Substitutions in an antibody Fv against a Terrabacter DUF6221 family protein

The target is a DUF6221 family protein from Terrabacter: MRGLSEFVLARATDDEELARQYGDPGSLTSGLDWAMDVNRRVLEVDPSRLVAECEAKRRIVAEFVDAVSNYEVNVGPEGEVTRLAFVLRALALPYADHPDYQSEWRI

The starting Fv, with its heavy and light chains each numbered sequentially, is: VH: QVQLQQSGPDVVRPGVSVKISCKGSGYTFTDYEMHWVKQSHAKSLEWIGVIDLREDDIKYNQKFKGKAAITVDKSSSTAYLELARLTSEDSAIYYCASATFLGGMDYWGQGTSVTVSS VL: DIVLTQSPATLSVTPGDSVSLSCRASQTVFKVLHWYQQKSHESPRLLIKYASKLESGIPSRFSGSGSGTDFTLSINSVETEDFGMYFCQQSLFFPDTFGAGTKLELK

This is the structural model for those sequences.
């Protein structure tokens, strides 16, 4: 469980760092040269949108942390922890090819 | 009521190994994490690693990989820390501490002093 | 590794004074920060978990606040048994890390 929250945070940090490296100057093209890059497609991605998605993931992890802390001082239900842990497992799924991904997290 | 009782102090020469025990009582030993912490020079605390006794999952601080080995005997509710190839920099007090995941370390052993004397 | 910076290193006070101890994290740890007291020749003792949750059996003169990167332990009306070392610790990211401590001593 602690490893899961750390994994999601680390992947969000990796994605944000990548978005900042490649900035706003169109790093991708929609006018793909299919003759040169066979079957390759690219998506135009706004780096600020990617940064916002990383922030959203961090806020969801913060909700999980809050649920855990409330449960441990007997003011919150265990069911809330269990449900938010499932949400974190879902957030981790796009990163399943990462070497630090644990197979027991898979939903 | 909860107690973590550690083995007594060791004075050893450089290059040997020591094994520290930590026996838990007064709680369900296998429901919690057991952490190991080094305190050198009276104030500096360093986390060595943890065993999650529910899943037998062990994590180490990278700094202590190859130096420290964490093991457990669930039948005797005892965790162990083995320190290999000791040098003077390994002289410290070593604590075991129990915790829930993400939680603070609720209960601490009394500490085991290890002195490496040349 | 997450660096926790505690300040001041030493705090000299008279019993009855109220004090605040600072802990700053090198990146957000949300509220997964805990405070410990260690008296001379004793094991650390958990005071505050999750930044602000008072551990059972700890006097109400102790309180904690903060989230993210900036955290404060407050002692309202210091008593003679409060002198000793105070450490912060984060447990969100592996490896767990501790601050270098603040010594609370008699003026």
């Amino acid at each position: 469980m602690r490893g899961l929250s750390e994994f999601v945070l680390a992947r969000a940090t990796d994605d944000e760092e990548l978005a900042r490296q490649y900035g706003d100057p169109g790093s991708l093209t929609s006018g793909l040269d299919w003759a040169m890059d066979v079957n390759r497609r690219v998506l135009e991605v706004d780096p600020s949108r990617l940064v916002a998605e990383c922030e959203a993931k961090r806020r969801i992890v913060a909700e999980f942390v809050d649920a855990v802390s409330n449960y441990e001082v007997n003011v919150g239900p265990e069911g809330e922890v269990t449900r938010l842990a499932f949400v974190l497992r879902a957030l981790a799924l796009p990163y399943a090819d990462h070497p630090d991904y644990q197979s027991e997290w898979r939903i | 009521q909860v107690q973590l009782q550690q083995s007594g102090p060791d004075v050893v020469r450089p290059g040997v190994s020591v094994k520290i025990s930590c026996k838990g009582s007064g709680y369900t030993f296998t429901d919690y994490e057991m952490h190991w912490v080094k305190q050198s020079h009276a104030k500096s605390l360093e986390w060595i690693g943890v065993i999650d006794l529910r899943e037998d999952d062990i994590k180490y601080n990278q700094k202590f990989k190859g130096k420290a080995a964490i093991t457990v005997d669930k039948s005797s509710s005892t965790a162990y820390l083995e320190l290999a190839r000791l040098t003077s920099e390994d002289s410290a007090i070593y604590y075991c501490a129990s915790a829930t995941f993400l939680g603070g370390m609720d209960y601490w052993g009394q500490g085991t002093s290890v002195t490496v004397s040349s | 590794d997450i660096v926790l910076t505690q300040s001041p290193a030493t705090l000299s006070v008279t019993p009855g004074d109220s004090v605040s101890l600072s802990c700053r994290a090198s990146q957000t740890v949300f509220k997964v920060l805990h405070w410990y007291q260690q008296k001379s020749h004793e094991s650390p003792r958990l005071l505050i978990k999750y930044a602000s949750k008072l551990e059972s059996g700890i006097p109400s003169r102790f309180s904690g606040s903060g989230s993210g990167t900036d955290f404060t332990l407050s002692i309202n009306s210091v008593e003679t048994e409060d002198f000793g070392m105070y450490f912060c610790q984060q447990s969100l990211f592996f490896p767990d890390t501790f601050g270098a401590g603040t010594k609370l001593e008699l003026k």

The structures and the direction of every change in binding are computed predictions, unconfirmed by experiment.

1. We take the starting design as our reference and make heavy F101Y with light Y50G, S91A and F94N. Heavy Phe101 rests on target Met1, Arg2, Phe64 and Val68, while light Tyr50, Ser91 and Phe94 hydrogen-bond to target Glu72, Arg2 and Glu6, respectively. Computed binding drops sharply. The mutant cannot be placed reliably on the target, and we cannot single out one substitution as the cause.

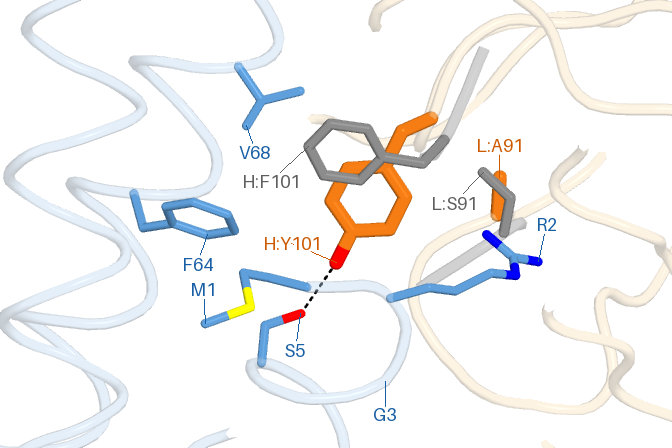
Heavy F101Y and light S91A, with old side chains gray and new ones orange, are shown near target residues in blue, including Met1, Arg2, Phe64 and Val68. In every panel, a dashed line is a polar contact in that particular model; the text counts only contacts that most of the models share.

2. Light L92D and F94K put charges into CDR-L3, where Leu92 touches target Leu9 and Phe94 lies against target Arg2 and Glu6. The calculation strongly disfavors the pair. It offers no dependable pose, though charged groups may be poor replacements for side chains that pack against a helix.

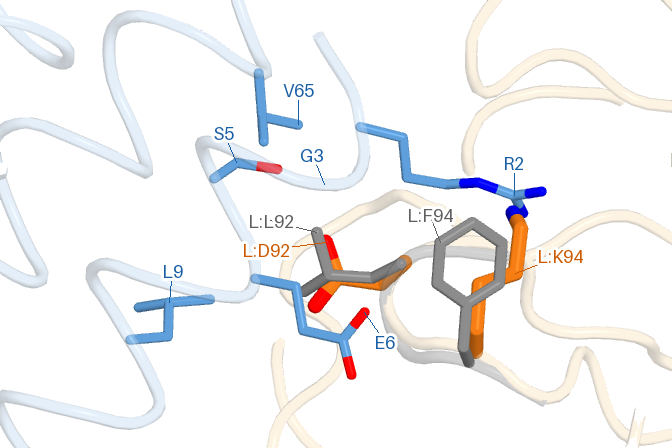
Light L92D and F94K are laid onto the reference pose beside target Arg2, Glu6 and Leu9.

3. Now take light L92V alone, which shortens the side chain touching target Leu9. Computed binding goes far down. The pose is too uncertain for contacts to explain why so modest a change costs so much in this particular background.

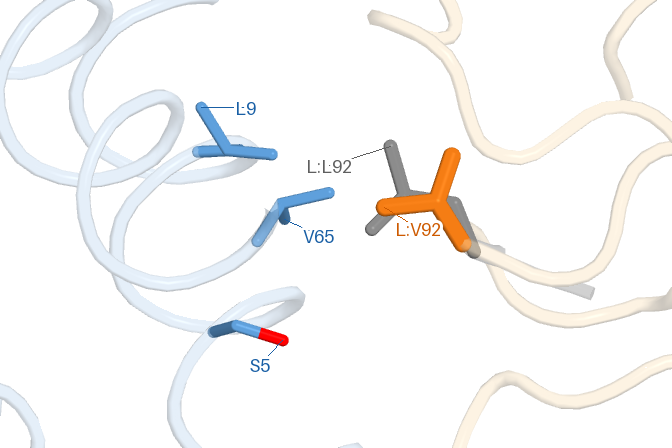
Light L92V appears with target Ser5, Leu9 and Val65.

4. This mutant combines heavy L102Q with light K53V, F93R and F94N. Heavy Leu102 contacts target Arg2 and Val68, light Lys53 meets target Val73, and the two phenylalanines together cover target Arg2, Glu6 and Leu9. The set is heavily disfavored by the calculation. No clear pose emerges, perhaps because so much hydrophobic packing surface turns polar at once.

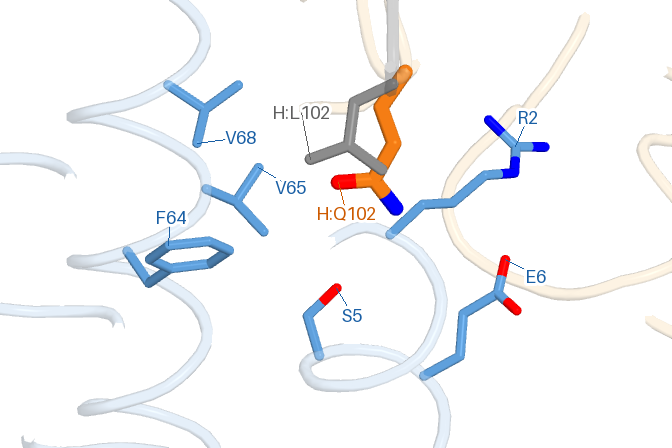
Heavy L102Q is shown among target Arg2, Phe64, Val65 and Val68.

5. Heavy F101L and light F30Y alter two rings, the first lying on target Met1, Arg2, Phe64 and Val68, the second on target Leu9, Arg58, Val61 and Ala62. Computed binding stays about level, and we keep the reference. Heavy Leu101 contacts target Val68, Tyr71 and Glu72 and makes a backbone hydrogen bond to target Arg2, while light Tyr30 retains target Leu9 and Ala62. Heavy position 101 apparently does not need an aromatic ring.

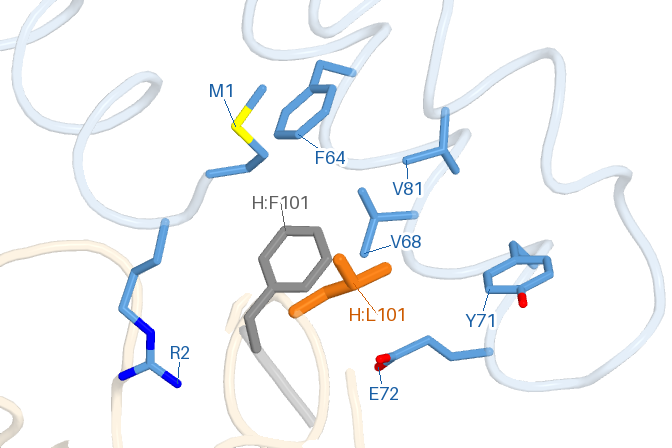
Heavy F101L is drawn with target Arg2, Phe64, Val68, Tyr71 and Glu72.

6. Next come heavy F101N and L102K with light S91W and F94R. All four original residues contact target Arg2, and the heavy pair also covers target Val68. We see a steep fall in computed binding. There is no trustworthy pose, but new positive charges near an arginine, lost hydrophobic packing and crowding by tryptophan could each contribute.

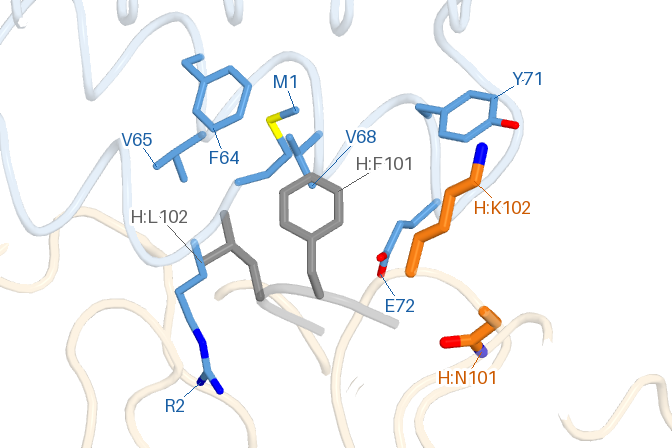
Heavy F101N and L102K are superimposed on the reference pose near target Arg2, Phe64 and Val68.

7. Light F94P replaces a residue that packs against target Arg2 and Glu6 and has a backbone hydrogen bond to that glutamate. The calculation disfavors it by a wide margin. The mutant's placement is unresolved. Proline lacks both the aromatic ring and a backbone NH, and it constrains the loop, so any of these may be responsible.

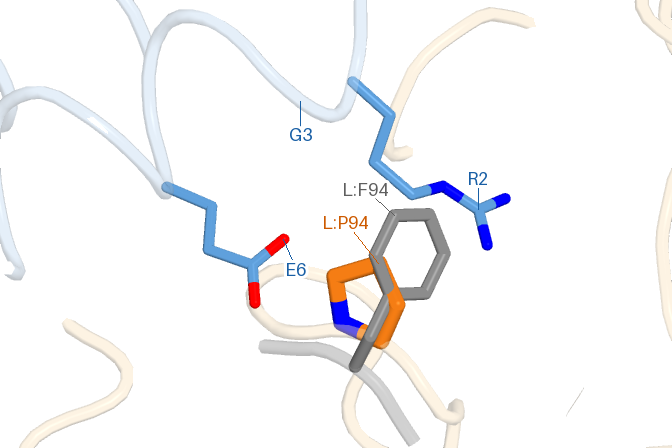
Light F94P is seen beside target Arg2, Gly3 and Glu6.

8. Here we pair heavy L102N with light F94I. The leucine sits against target Arg2 and Val68, the phenylalanine against target Arg2 and Glu6. Computed binding is much lower. With no settled pose, we cannot tell whether the polar asparagine, the missing ring or both are at fault.

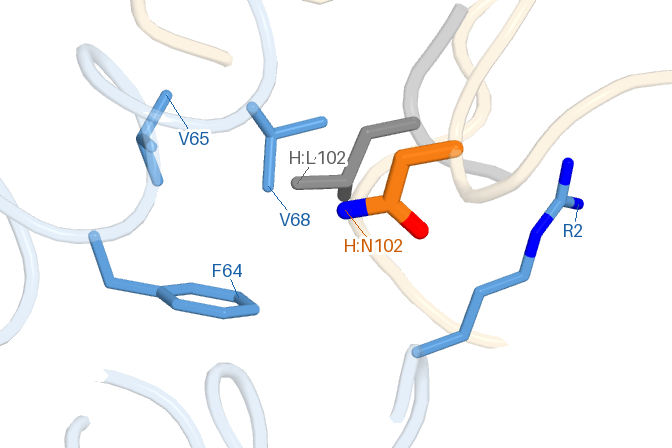
Heavy L102N appears with target Arg2, Phe64, Val65 and Val68.

9. Consider heavy D106N with light F30L. Heavy Asp106 has no persistent target contact, whereas light Phe30 touches target Leu9, Arg58, Val61 and Ala62. Computed binding goes up, and this mutant becomes the reference. Light Leu30 keeps only target Val61 and Ala62, and heavy Asn106 gains no lasting contact. Elsewhere, light Lys53 picks up packing with target Ser69 and a hydrogen bond to target Asn70, while CDR-H3 loses some packing. The interface may have resettled, but neither substitution can take the credit alone.

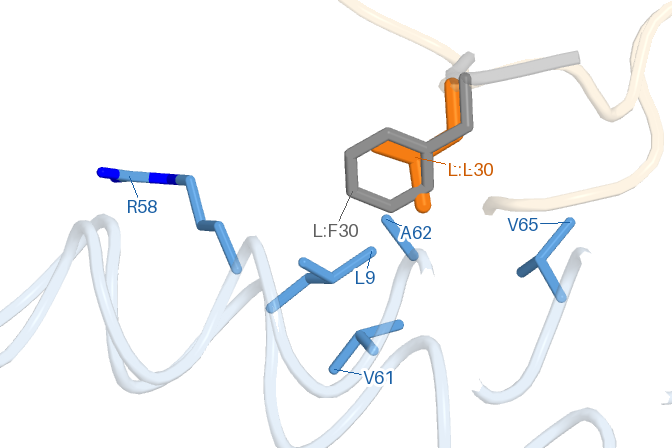
Light F30L is shown with target Leu9, Arg58, Val61 and Ala62.

10. Light K53G and D96G remove two charged side chains. The lysine contacts target Ser69, Asn70 and Val73, and the aspartate forms a salt bridge with target Arg2. The calculation is essentially indifferent, so the reference stands. Light Gly53 only grazes target Val73, and light Gly96 has no stable contact. New contacts from heavy Asp57 to target Gln102 and from heavy Leu102 to target Val65 may offset the losses.

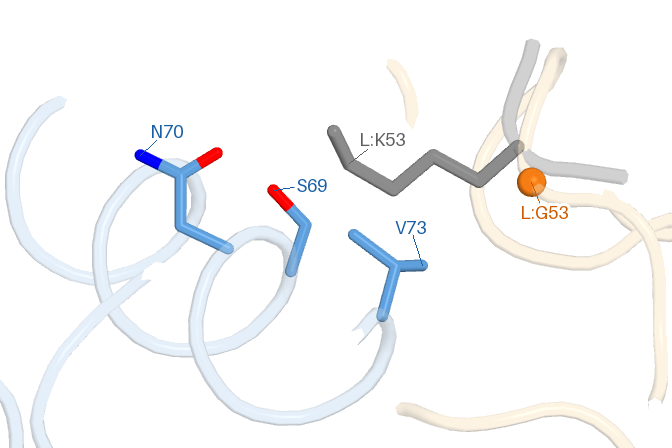
Light K53G is drawn beside target Ser69, Asn70 and Val73.

11. We turn to heavy E33Q and T100Y with light L92K and F94H. In the reference, heavy Glu33 forms a salt bridge with target Arg2, heavy Thr100 hydrogen-bonds to target Glu72, and the light pair covers target Arg2, Glu6 and Leu9. Computed binding plunges. No reliable complex is predicted, plausibly because charge pairing and packing are disturbed together.

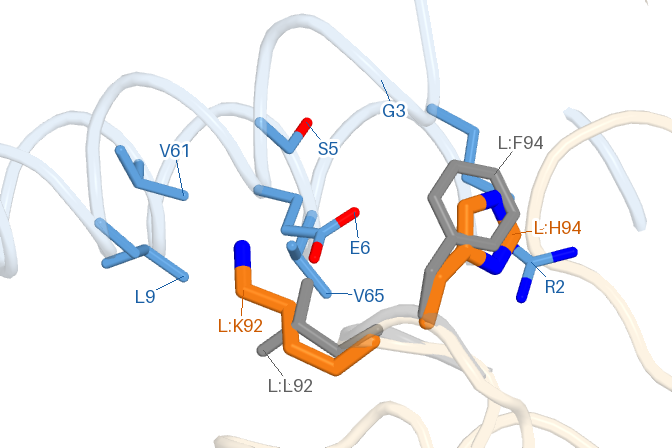
Light F94H and L92K are overlaid on the reference pose near target Arg2, Glu6, Leu9 and Val65.

12. Heavy F101G removes the ring that now rests on target Met1, Phe64 and Val68. This substitution is disfavored by the calculation. The glycine merely brushes target Arg2. It probably leaves the hydrophobic patch uncovered and may also make the loop more flexible.

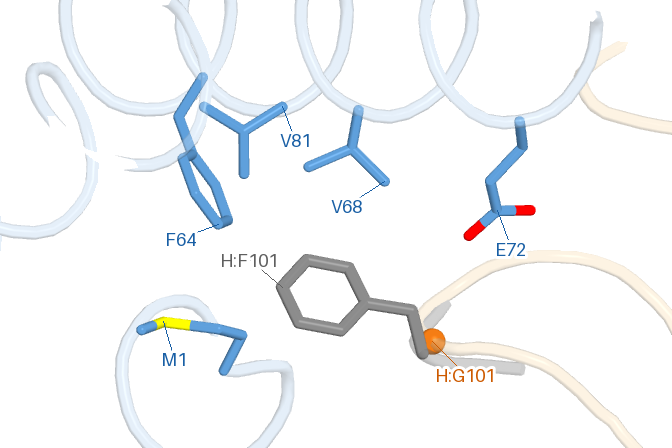
Heavy F101G appears with target Met1, Phe64 and Val68.

13. Heavy F101I exchanges that same ring, on target Met1, Phe64 and Val68, for a branched aliphatic side chain. The calculation favors it, giving us a new reference. Heavy Ile101 packs against target Met1, Val68, Tyr71 and Glu72, with a backbone hydrogen bond to the glutamate, and heavy Leu102 now reaches target Phe64 and Val65. The loop seems to fit the helix better, enough to outweigh losing the heavy Glu33 salt bridge and the heavy Thr100 hydrogen bond.

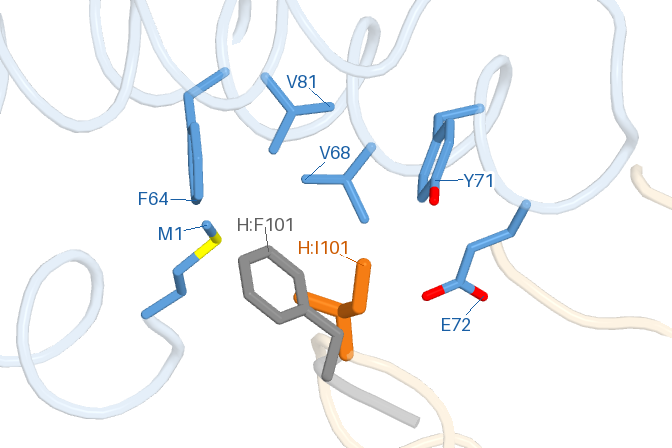
Heavy F101I is shown among target Met1, Phe64, Val68, Tyr71 and Glu72.

14. Light S91D introduces an acid where serine has a backbone hydrogen bond to target Arg2. Computed binding goes down markedly. The pose is uncertain, so contacts give no explanation. An aspartate near an arginine sounds attractive, but it may lack room or be repelled by light Asp96, which already pairs with that arginine.

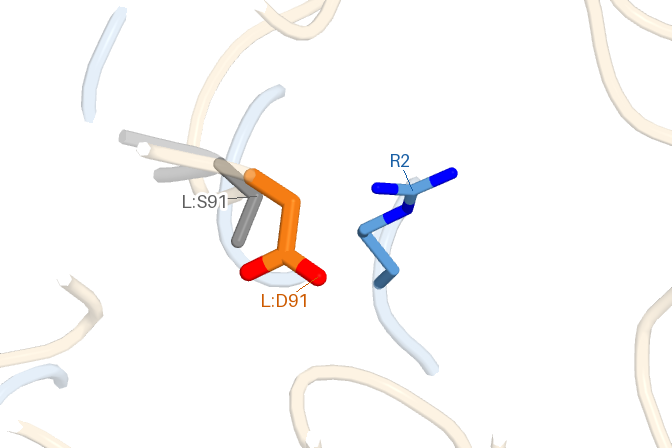
Light S91D is seen with target Arg2.

15. Light D96Y puts a large ring in place of the aspartate that pairs with target Arg2. The result is a large loss of computed binding. Light Tyr96 scarcely reaches target Glu6, while target Arg2 loses its hydrogen bond to light Ser91 and pairs with heavy Glu33 and Asp52 instead. Since glycine is tolerated here in mutant 10, the ring's bulk is a likelier cause than the missing charge alone.

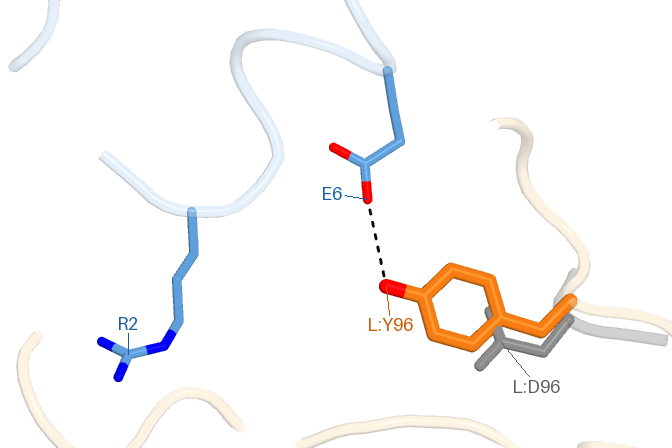
Light D96Y is drawn with target Arg2 and Glu6.

16. Now we make heavy T100N and light K31S. The threonine touches target Glu72, and the lysine lies along target Val65 and Asp66, with a salt bridge to the latter and a hydrogen bond to target Ser69. Computed binding declines. Heavy Asn100 still touches target Glu72, but light Ser31 makes only glancing contact with target Val65. Losing the lysine's reach and charge is a plausible cause, although CDR-H3 contacts also shift.

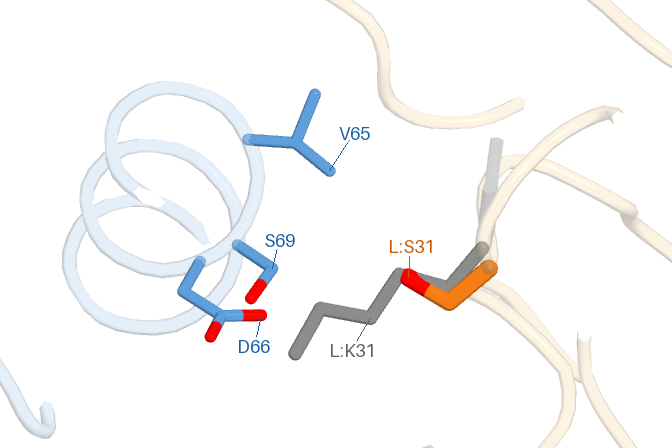
Light K31S appears beside target Val65, Asp66 and Ser69.

17. This mutant carries light K53R, L92V, F93M and F94Y. The lysine contacts target Ser69, Asn70 and Val73, light Leu92 and Phe93 touch target Leu9, and light Phe94 lies on target Arg2 and Glu6. The combination is favored by the calculation and becomes the reference. Light Arg53 hydrogen-bonds to target Ser69 and Asn70, light Met93 spans target Glu6, Leu9 and Ala10, and light Tyr94 keeps the ring's packing and regains a backbone hydrogen bond to target Glu6. Salt bridges form from heavy Glu33 to target Arg2 and from light Lys49 to target Glu72, while light Lys31 loses its own. Notice that light Val92, still on target Leu9, is the substitution so costly in mutant 3. Its effect seems to depend on the surrounding sequence, and we cannot assign the gain to any one change.

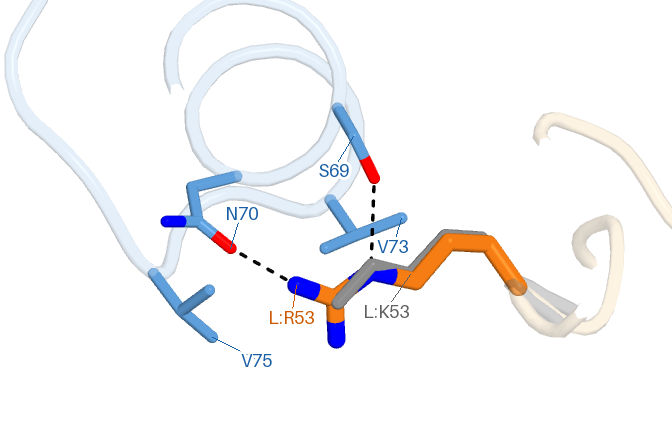
Light K53R is shown with target Ser69, Asn70 and Val73.

18. Heavy T100D and light T28K give charges to two threonines, the first packed against target Glu72 and the second just skimming target Arg58. Computed binding falls a long way. Heavy Asp100 sits close to the like charge of target Glu72, and light Lys28 finds no consistent partner. Repulsion between the acids is the likely reason, though the lysine may contribute.

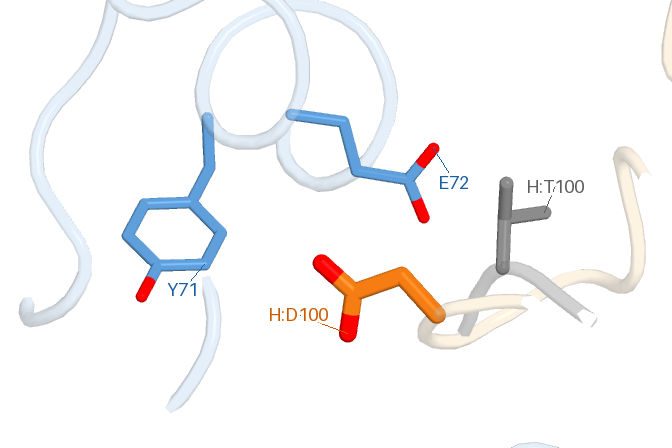
Heavy T100D is drawn beside target Tyr71 and Glu72.

The best design overall is mutant 17, with computed binding far above that of the start. It carries heavy F101I and D106N together with light F30L, K53R, L92V, F93M and F94Y.

Its sequence is: VH: QVQLQQSGPDVVRPGVSVKISCKGSGYTFTDYEMHWVKQSHAKSLEWIGVIDLREDDIKYNQKFKGKAAITVDKSSSTAYLELARLTSEDSAIYYCASATILGGMNYWGQGTSVTVSS VL: DIVLTQSPATLSVTPGDSVSLSCRASQTVLKVLHWYQQKSHESPRLLIKYASRLESGIPSRFSGSGSGTDFTLSINSVETEDFGMYFCQQSVMYPDTFGAGTKLELK

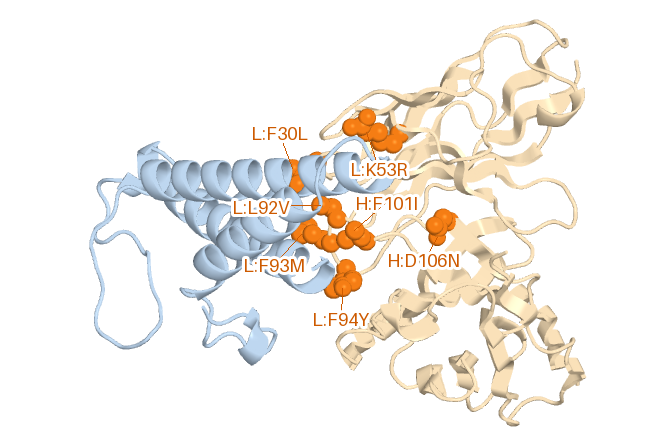
The whole final complex shows the target in pale blue and the binder in pale orange, with side chains that differ from the start as orange spheres.

So what does this target want from a binder? The predictions favor hydrophobic side chains laid against its helices. Heavy Ile101 and Leu102 cover the patch around target Met1, Phe64, Val65, Val68 and Tyr71, and at heavy 101 isoleucine is preferred to phenylalanine, which is preferred to glycine. Light Leu30 and Val32 extend that cover over target Val61, Ala62 and Val65. Along target Arg2, Glu6 and Leu9, the favored designs have nonpolar residues at light 92 and 93 and phenylalanine or tyrosine at light 94. Every mutant with another residue at 94 fares badly, although only proline is tested alone.

Around that packing, the predictions favor complementary polar partners. Target Arg2 is met by heavy Glu33, light Asp96 and a backbone hydrogen bond from light Ser91, and leaving it room appears to matter more than any single salt bridge. Target Glu72 pairs with light Lys49 and Tyr50, beside a neutral heavy Thr100. Target Ser69 and Asn70 accept a long hydrogen-bond donor at light 53, though it appears dispensable, and the favored designs all keep lysine at light 31.

The calculations argue against aspartate at light 91 and a bulky ring at light 96. Less directly, since those substitutions come in groups, they also argue against an acid at heavy 100 and polar or charged replacements at heavy 102 and light 92. Even a conservative substitution is best judged in the sequence that will carry it.